A tryptophan sits on a β-strand of an archaeal type III secretion system chaperone, with nonpolar side chains for neighbours and acidic residues close by. This surface is the target for a helical minibinder of 76 residues. All the structures here are computed, and every effect comes from comparing predicted interfaces, with nothing measured.

Target sequence: MLNGEGEICLLIDKVASLLDEAGLKYVRQKDAIVMHWETDYFNDLTVVVLTSPDEKWLFMVAWLANVSEIPEESRLSLFYMLLKENFRQNGIKYGVDNDDTLFVSVETADTDLTTEEIKRYVLHLVNACDKFVEITKGT

Starting binder sequence: NEKDEKFYKKFKKLFKKAQKLREQIDEVAEKLEDAKASDDGDEEEMRALQAQLFDLYRRYSRVRLKMQNLKSDYSQ

Computed backbone of the complex, before any changes:
Amino acid sequence: MLNGEGEICLLIDKVASLLDEAGLKYVRQKDAIVMHWETDYFNDLTVVVLTSPDEKWLFMVAWLANVSEIPEESRLSLFYMLLKENFRQNGIKYGVDNDDTLFVSVETADTDLTTEEIKRYVLHLVNACDKFVEITKGT
Amino acid sequence: NEKDEKFYKKFKKLFKKAQKLREQIDEVAEKLEDAKASDDGDEEEMRALQAQLFDLYRRYSRVRLKMQNLKSDYSQ
Repeated sequence: MLNGEGEICLLIDKVASLLDEAGLKYVRQKDAIVMHWETDYFNDLTVVVLTSPDEKWLFMVAWLANVSEIPEESRLSLFYMLLKENFRQNGIKYGVDNDDTLFVSVETADTDLTTEEIKRYVLHLVNACDKFVEITKGT
Repeated sequence: NEKDEKFYKKFKKLFKKAQKLREQIDEVAEKLEDAKASDDGDEEEMRALQAQLFDLYRRYSRVRLKMQNLKSDYSQ
């Protein structure tokens, strides 16, 4: 997107540049960044970075499980613990989408980000995915 | 053997599904890029395309997770 106020860098392009500076691997798609992480509990965790069409929001998301995969007797305890984790953790949230997919996300309107902030958000999200597995095992 | 054939059949099915989702993602992403570049960009159209993109990435991510789980189960 270009205008008479000079060269405009898309938010997703800025994020890609910050990931390059941080030395983090990713796959660039047209309007998204896809990352694949190996963690303590995941051999191939997919993290998707997206922006809003108006360029005002950054989203980082990992979809972890469908509610149907959770034993029915464990669901209340799991959801309660995830809600408590939302209170304890800064800048991330666990949730259930309209298709009953459990996810964790970072959603921010602060588009003036540094390399350190992007790295912190990504690592925090990835760690929250492992925390989800630990919490699930505890229920 | 039968275990190996069952694994490869299931894995190949998931892989083809992921490829199809990637193709759909590319199509929606291109439409969104075109809508953003338009002088008369339609905000409602852009929101709808973004929602489609989110849904496709959710479906793609779940397929990849199923592939991971299948590989893990087969290796145990």

The tryptophan is the target's Trp63. The binder's second helix lies across it, while the first helix meets the loops around target Lys30 and Pro53. Each design mutates the parent sequence, meaning the best binder so far, and is compared with it.

The first design makes the mutation R58I. Binder Arg58 rests against target Trp63, Asp99 and Thr101 and forms salt bridges with Asp97 and Asp99. Predicted affinity decreases sharply, and the binder can no longer be placed reliably. Isoleucine is short and uncharged, so it probably leaves the aspartates without a partner.

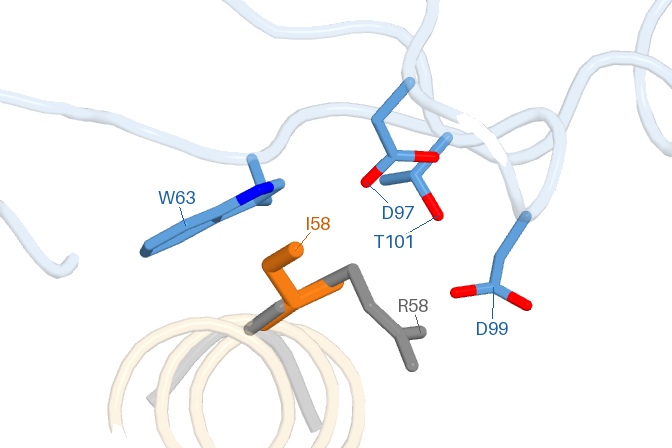
R58I overlaid on the parent's pose near target Trp63, Asp97, Asp99 and Thr101, with the old side chain gray, the new one orange and target residues blue. Only one of the repeated predictions is pictured each time, with dashes for its possible hydrogen bonds; some don't hold up in repeat predictions, and the text doesn't count them.

R62N and R64H come as a pair. In the binder, Arg62 forms a salt bridge with target Glu69, while Arg64 lies against target His36 and pairs with Asp44. The result is a large decrease in predicted affinity, with no dependable model of the complex. Losing either positive charge could be responsible.

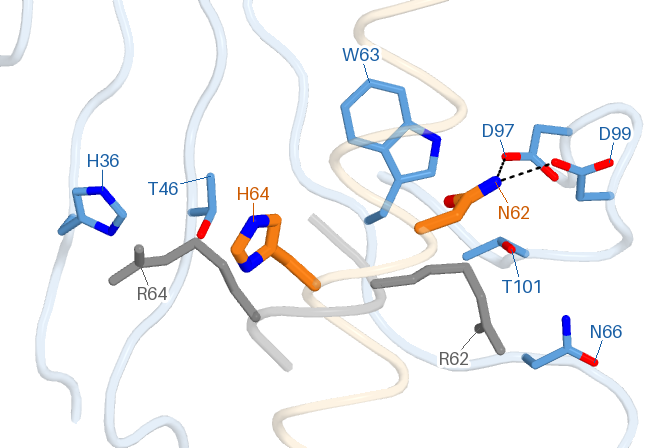
R62N and R64H with target His36, Thr46, Trp63, Asp97 and Asp99.

The next design combines E30L, at a glutamate paired with target Lys30, and F54M, at a phenylalanine nestled among target Leu50, Phe59, Val61 and Trp63. Predicted affinity is essentially unchanged, so the parent stays. Binder Leu30 and Ala29 now lean on the lysine, and Met54 keeps hold of Leu50 and Trp63. Both mutations seem tolerated, although opposing effects could cancel.

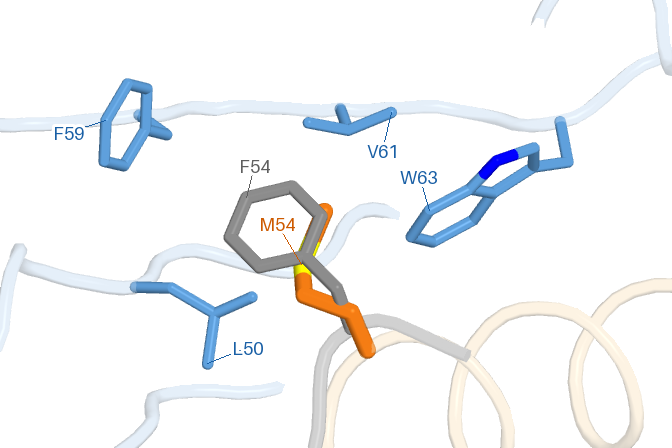
F54M among target Leu50, Phe59, Val61 and Trp63.

K36Y replaces a binder lysine that touches target Pro53 and forms a salt bridge with Glu55. Predicted affinity decreases. The tyrosine contacts target Leu10 instead, which is apparently poor compensation for the charge pair and the proline contact.

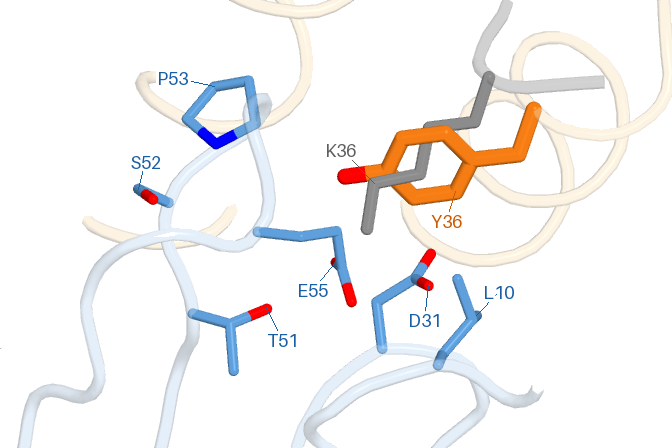
K36Y near target Leu10, Pro53 and Glu55.

F54W enlarges the binder ring that sits against target Leu50, Phe59, Val61 and Trp63. Predicted affinity holds about level, and the mutation is not kept. Tryptophan meets the same residues, suggesting that this patch has room for extra bulk but does not reward it.

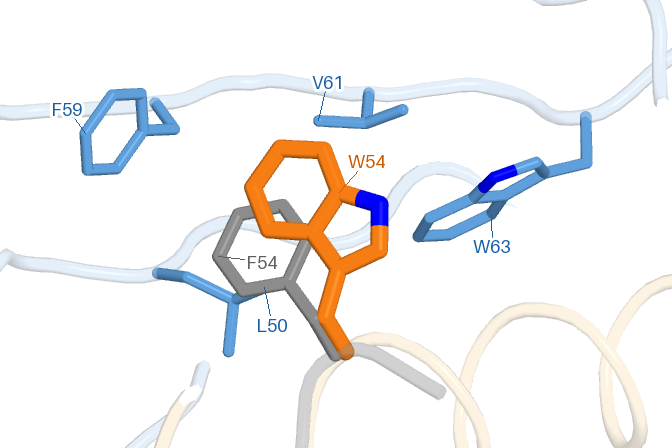
F54W against target Leu50, Phe59, Val61 and Trp63.

Binder Leu53, in contact with target Leu50, is changed by L53N. A steep decrease in predicted affinity follows, and the binding pose becomes uncertain. A polar amide is a poor partner for leucine, and asparagine also tends to destabilize helices; either effect may contribute.

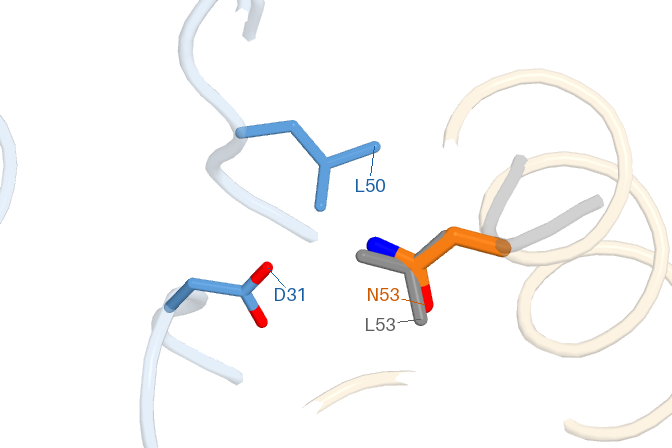
L53N beside target Asp31 and Leu50.

R62K exchanges the binder arginine paired with target Glu69 for another basic residue. Predicted affinity decreases, and no trustworthy pose emerges. Charge alone is evidently insufficient here, perhaps because lysine lacks the broad, flat end of arginine.

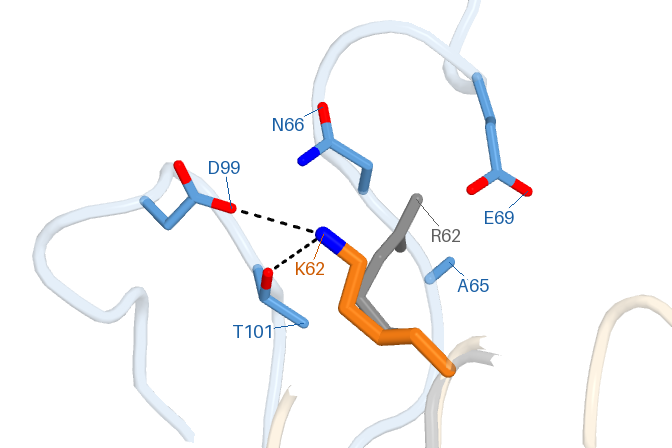
R62K near target Ala65, Asn66 and Glu69.

R62H puts an imidazole ring in place of the same arginine and its salt bridge to target Glu69. This time the decrease in predicted affinity is large, again without a reliable pose. Histidine is shorter, polar and mostly neutral, so it may offer neither the salt bridge nor good nonpolar contact.

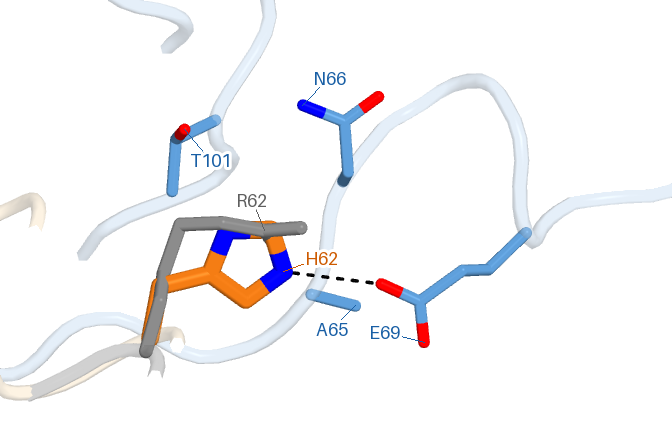
R62H near target Ala65, Asn66, Glu69 and Thr101.

R64N and L65I alter adjacent binder residues: the arginine that engages target His36 and Asp44, and the leucine that meets target Phe42 and Leu64. Predicted affinity decreases, leaving the binder's placement in doubt. Asparagine cannot form the salt bridge, and β-branched isoleucine suits a helix less well than leucine, but the two effects cannot be separated.

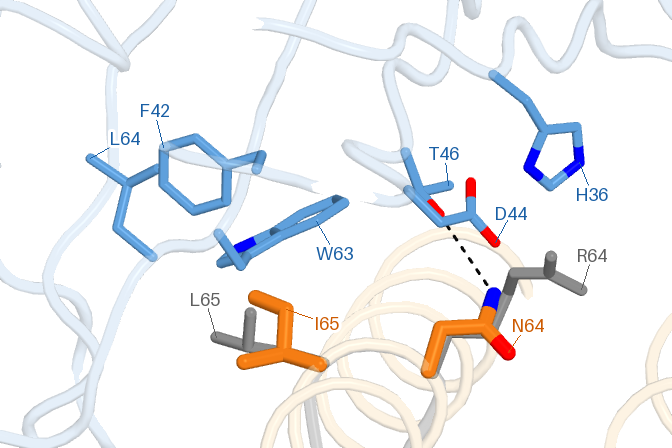
R64N and L65I with target His36, Phe42, Asp44 and Leu64.

F54M now returns alongside R58K. Binder Phe54 covers the target's Leu50 patch, and Arg58 spans target Trp63, Thr101, Asp97 and Asp99. Predicted affinity increases, and this design becomes the parent sequence. Met54 touches Leu50 and Trp63, while Lys58 retains the salt bridges and still lies against Trp63 and Thr101. The earlier neutral design containing F54M hints that lysine supplies the gain, but neither mutation is tested alone, and the contacts show no clear cause.

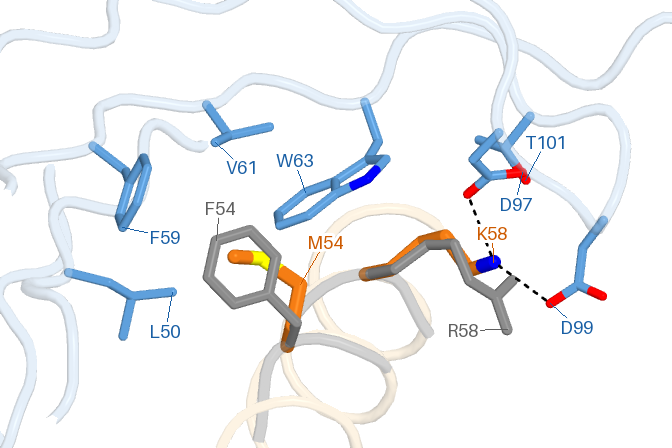
F54M and R58K with target Leu50, Trp63, Asp97, Asp99 and Thr101.

On this parent, M54K changes the methionine touching target Leu50 and Trp63, and Y57S changes a tyrosine that covers target Ala32, Val34, Val48, Leu50 and Trp63. Predicted affinity decreases heavily, and the complex has no convincing pose. Together the mutations bring a charge to a nonpolar surface and remove a large ring from it, and either could be costly.

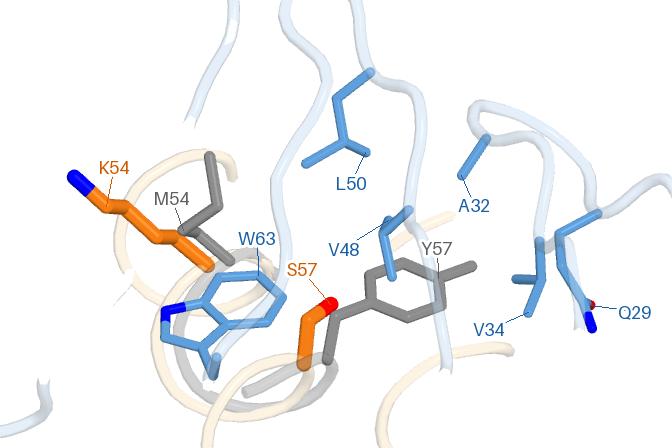
M54K and Y57S overlaid on the parent's pose near target Ala32, Val34, Val48, Leu50 and Trp63.

R64L tests binder Arg64, the partner of target His36 and Asp44, on its own. There is a large decrease in predicted affinity. Leucine only grazes His36 and Thr46, and a new hydrogen bond from binder Arg22 to target Gln29 does not make up the loss. The position appears to need arginine's reach and charge, consistent with the earlier histidine and asparagine designs.

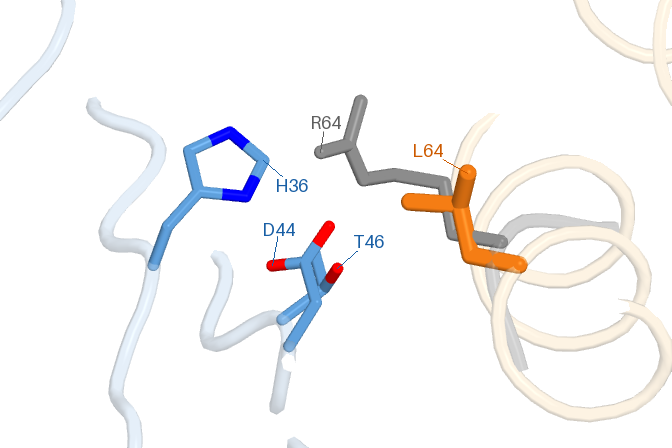
R64L near target His36, Asp44 and Thr46.

In the first helix, D26I replaces an aspartate that just brushes target Gln29. Predicted affinity decreases. Isoleucine finds no lasting contact with the target, although binder Glu30 now rests against target Lys30. These small shifts do not explain the result; an exposed nonpolar side chain may simply be unfavorable here.

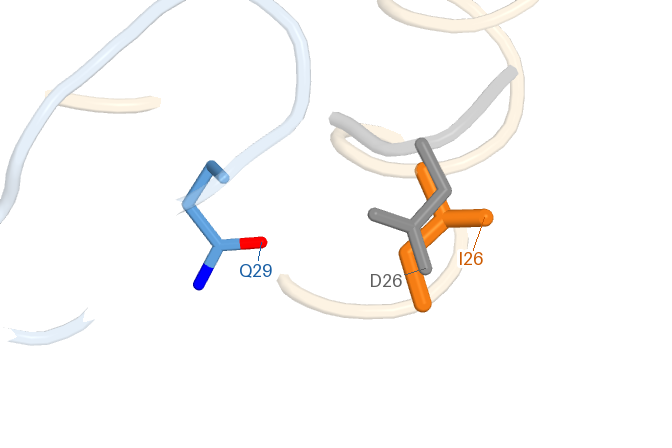
D26I beside target Gln29.

Q68K changes a binder glutamine that hydrogen bonds to the backbone of target Tyr41 and lies against Phe42 and Asn43. Predicted affinity scarcely moves, and the parent is retained. The lysine settles against target Asn43 and Asp44. Hydrogen bonds appear from binder Lys58 to target Thr101 and from binder Asn69 to target Asn43, while binder Tyr57 and Arg62 lose some packing, so gains and losses may balance.

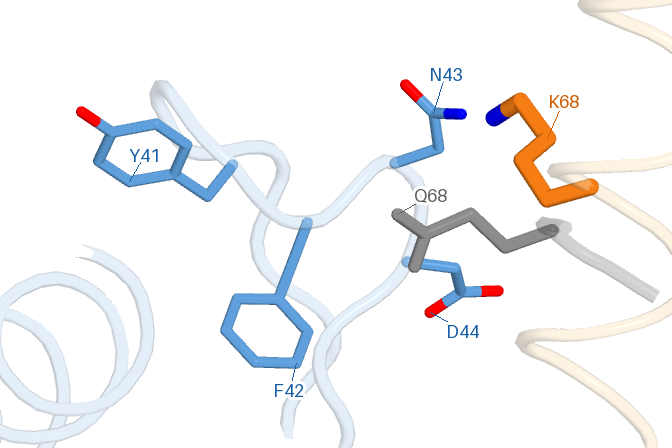
Q68K along target Tyr41, Phe42, Asn43 and Asp44.

E33S and R64S shorten two charged binder residues, the glutamate paired with target Lys30 and the arginine at target His36 and Asp44. The design shows a decrease in predicted affinity. Both serines make only glancing contact, and binder Gln68 slides from target Phe42 and Asn43 to Asp44. The lost salt bridges are a likely cause, though their shares are unknown.

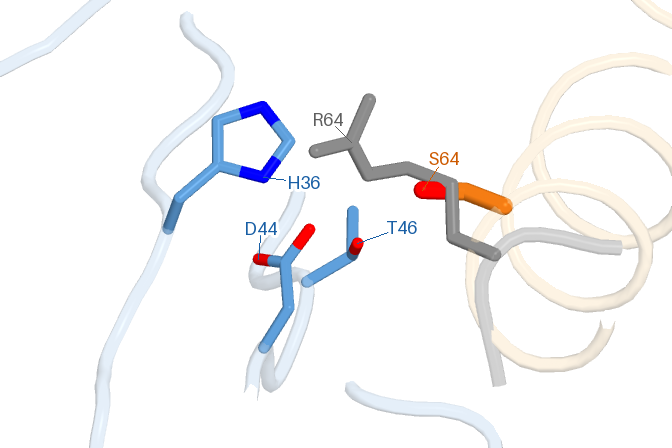
R64S near target His36, Asp44 and Thr46.

R62M is combined with L65F. In the parent, binder Arg62 touches target Ala65 and pairs with Glu69, and binder Leu65 meets target Phe42 and Leu64. Predicted affinity decreases greatly. Met62 reaches target Trp63 and Leu64, Phe65 adds target Leu45, and binder Gln68 moves from Phe42 to Asp44. New contacts are thus no guarantee of improvement: methionine may not repay the lost salt bridge, or the larger ring may displace the helix.

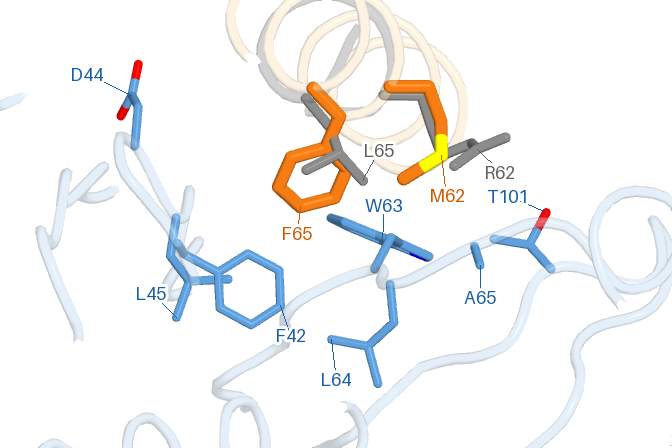
R62M and L65F with target Phe42, Leu45, Trp63, Leu64 and Ala65.

R62F alone replaces the same arginine, with its contacts to target Ala65 and Glu69. Predicted affinity increases, making this the new parent sequence. The ring lies against target Trp63, Leu64, Ala65 and Thr101. Binder Lys58 gains a hydrogen bond to Thr101, and binder Arg64 and Gln68 close on Asp44, with Gln68 leaving Phe42. A broad nonpolar ring seems to fill this spot well enough to outweigh the salt bridge, which the smaller, polar histidine ring presumably could not do.

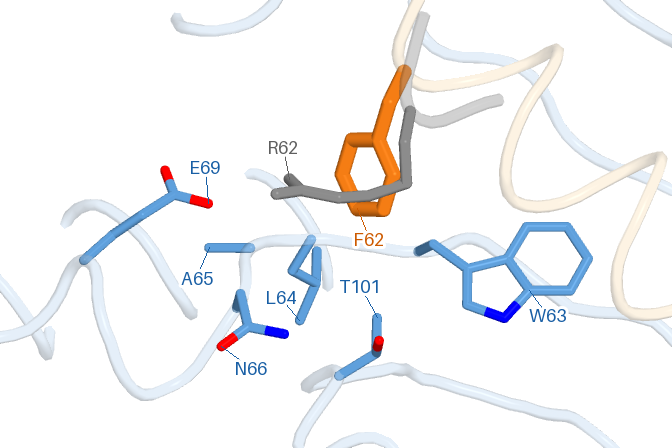
R62F with target Trp63, Leu64, Ala65, Glu69 and Thr101.

E30Q neutralizes a binder glutamate that, in this parent, makes only slight contact with target Lys30. Predicted affinity stays much the same, and glutamate remains. The glutamine hydrogen bonds to the lysine. As the earlier leucine also suggested, this position seems to depend little on charge.

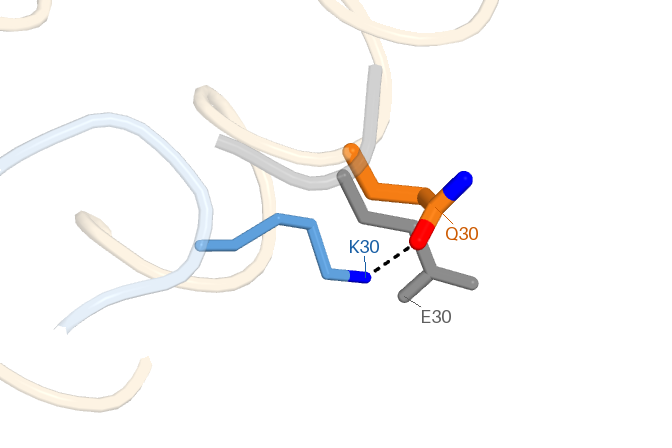
E30Q beside target Lys30.

L32Y replaces a binder leucine that rests on target Asp31. An increase in predicted affinity results, and the mutation is kept. Tyrosine also rests on Asp31, now joined by binder Ala29 and Leu53, while binder Glu33 trades its salt bridge with target Lys30 for packing. The larger side chain may seat the helices more snugly around this loop.

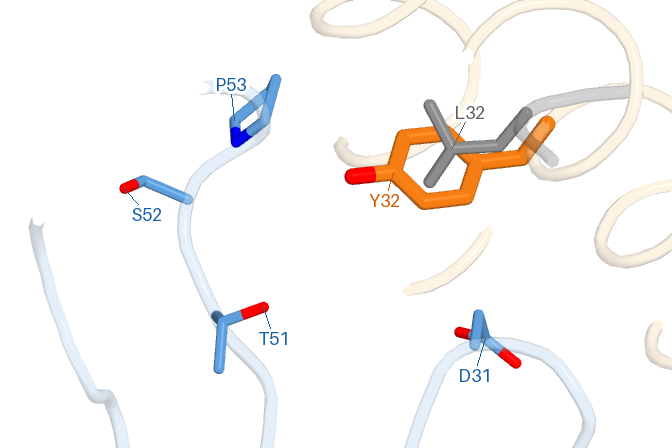
L32Y near target Asp31, Thr51, Ser52 and Pro53.

This design is the best overall. It carries L32Y, F54M, R58K and R62F, its interface is modelled with confidence, and its predicted affinity is far higher than that of the starting binder.

Final binder sequence: NEKDEKFYKKFKKLFKKAQKLREQIDEVAEKYEDAKASDDGDEEEMRALQAQLMDLYKRYSFVRLKMQNLKSDYSQ

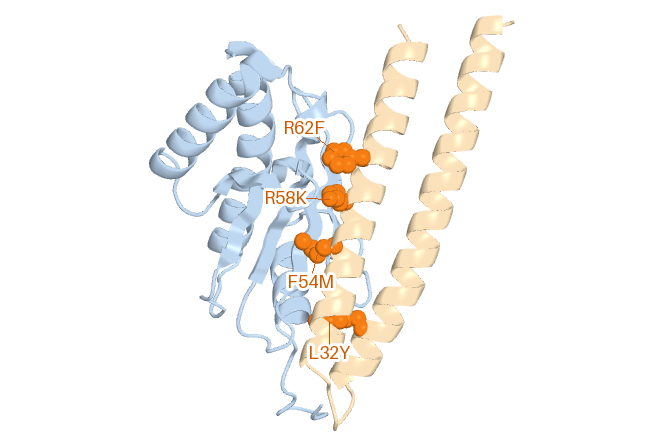
The final complex, with the target pale blue, the binder pale orange and the side chains that differ from the start as orange spheres.

The predictions favor a binder that covers target Trp63 and its neighbours with sizeable nonpolar side chains. Binder position 54 accepts methionine, phenylalanine or tryptophan, position 53 prefers leucine to asparagine, and position 62 does best with phenylalanine. Binder Tyr57 and Leu65 are worth retaining, although each is changed only in combination. At the loop bearing target Asp31, tyrosine is preferred to leucine at binder position 32.

Around this core, the models favor long, basic binder side chains facing the target's acids: Lys58 at Asp97 and Asp99, Arg64 at Asp44, and Lys36 at Glu55. Binder positions 30 and 68 are more forgiving. The changes to avoid are removing those positive charges, placing small polar or charged residues on the nonpolar patch around target Leu50, substituting lysine or histidine at binder position 62, and putting isoleucine at position 26, where it has nothing to cover.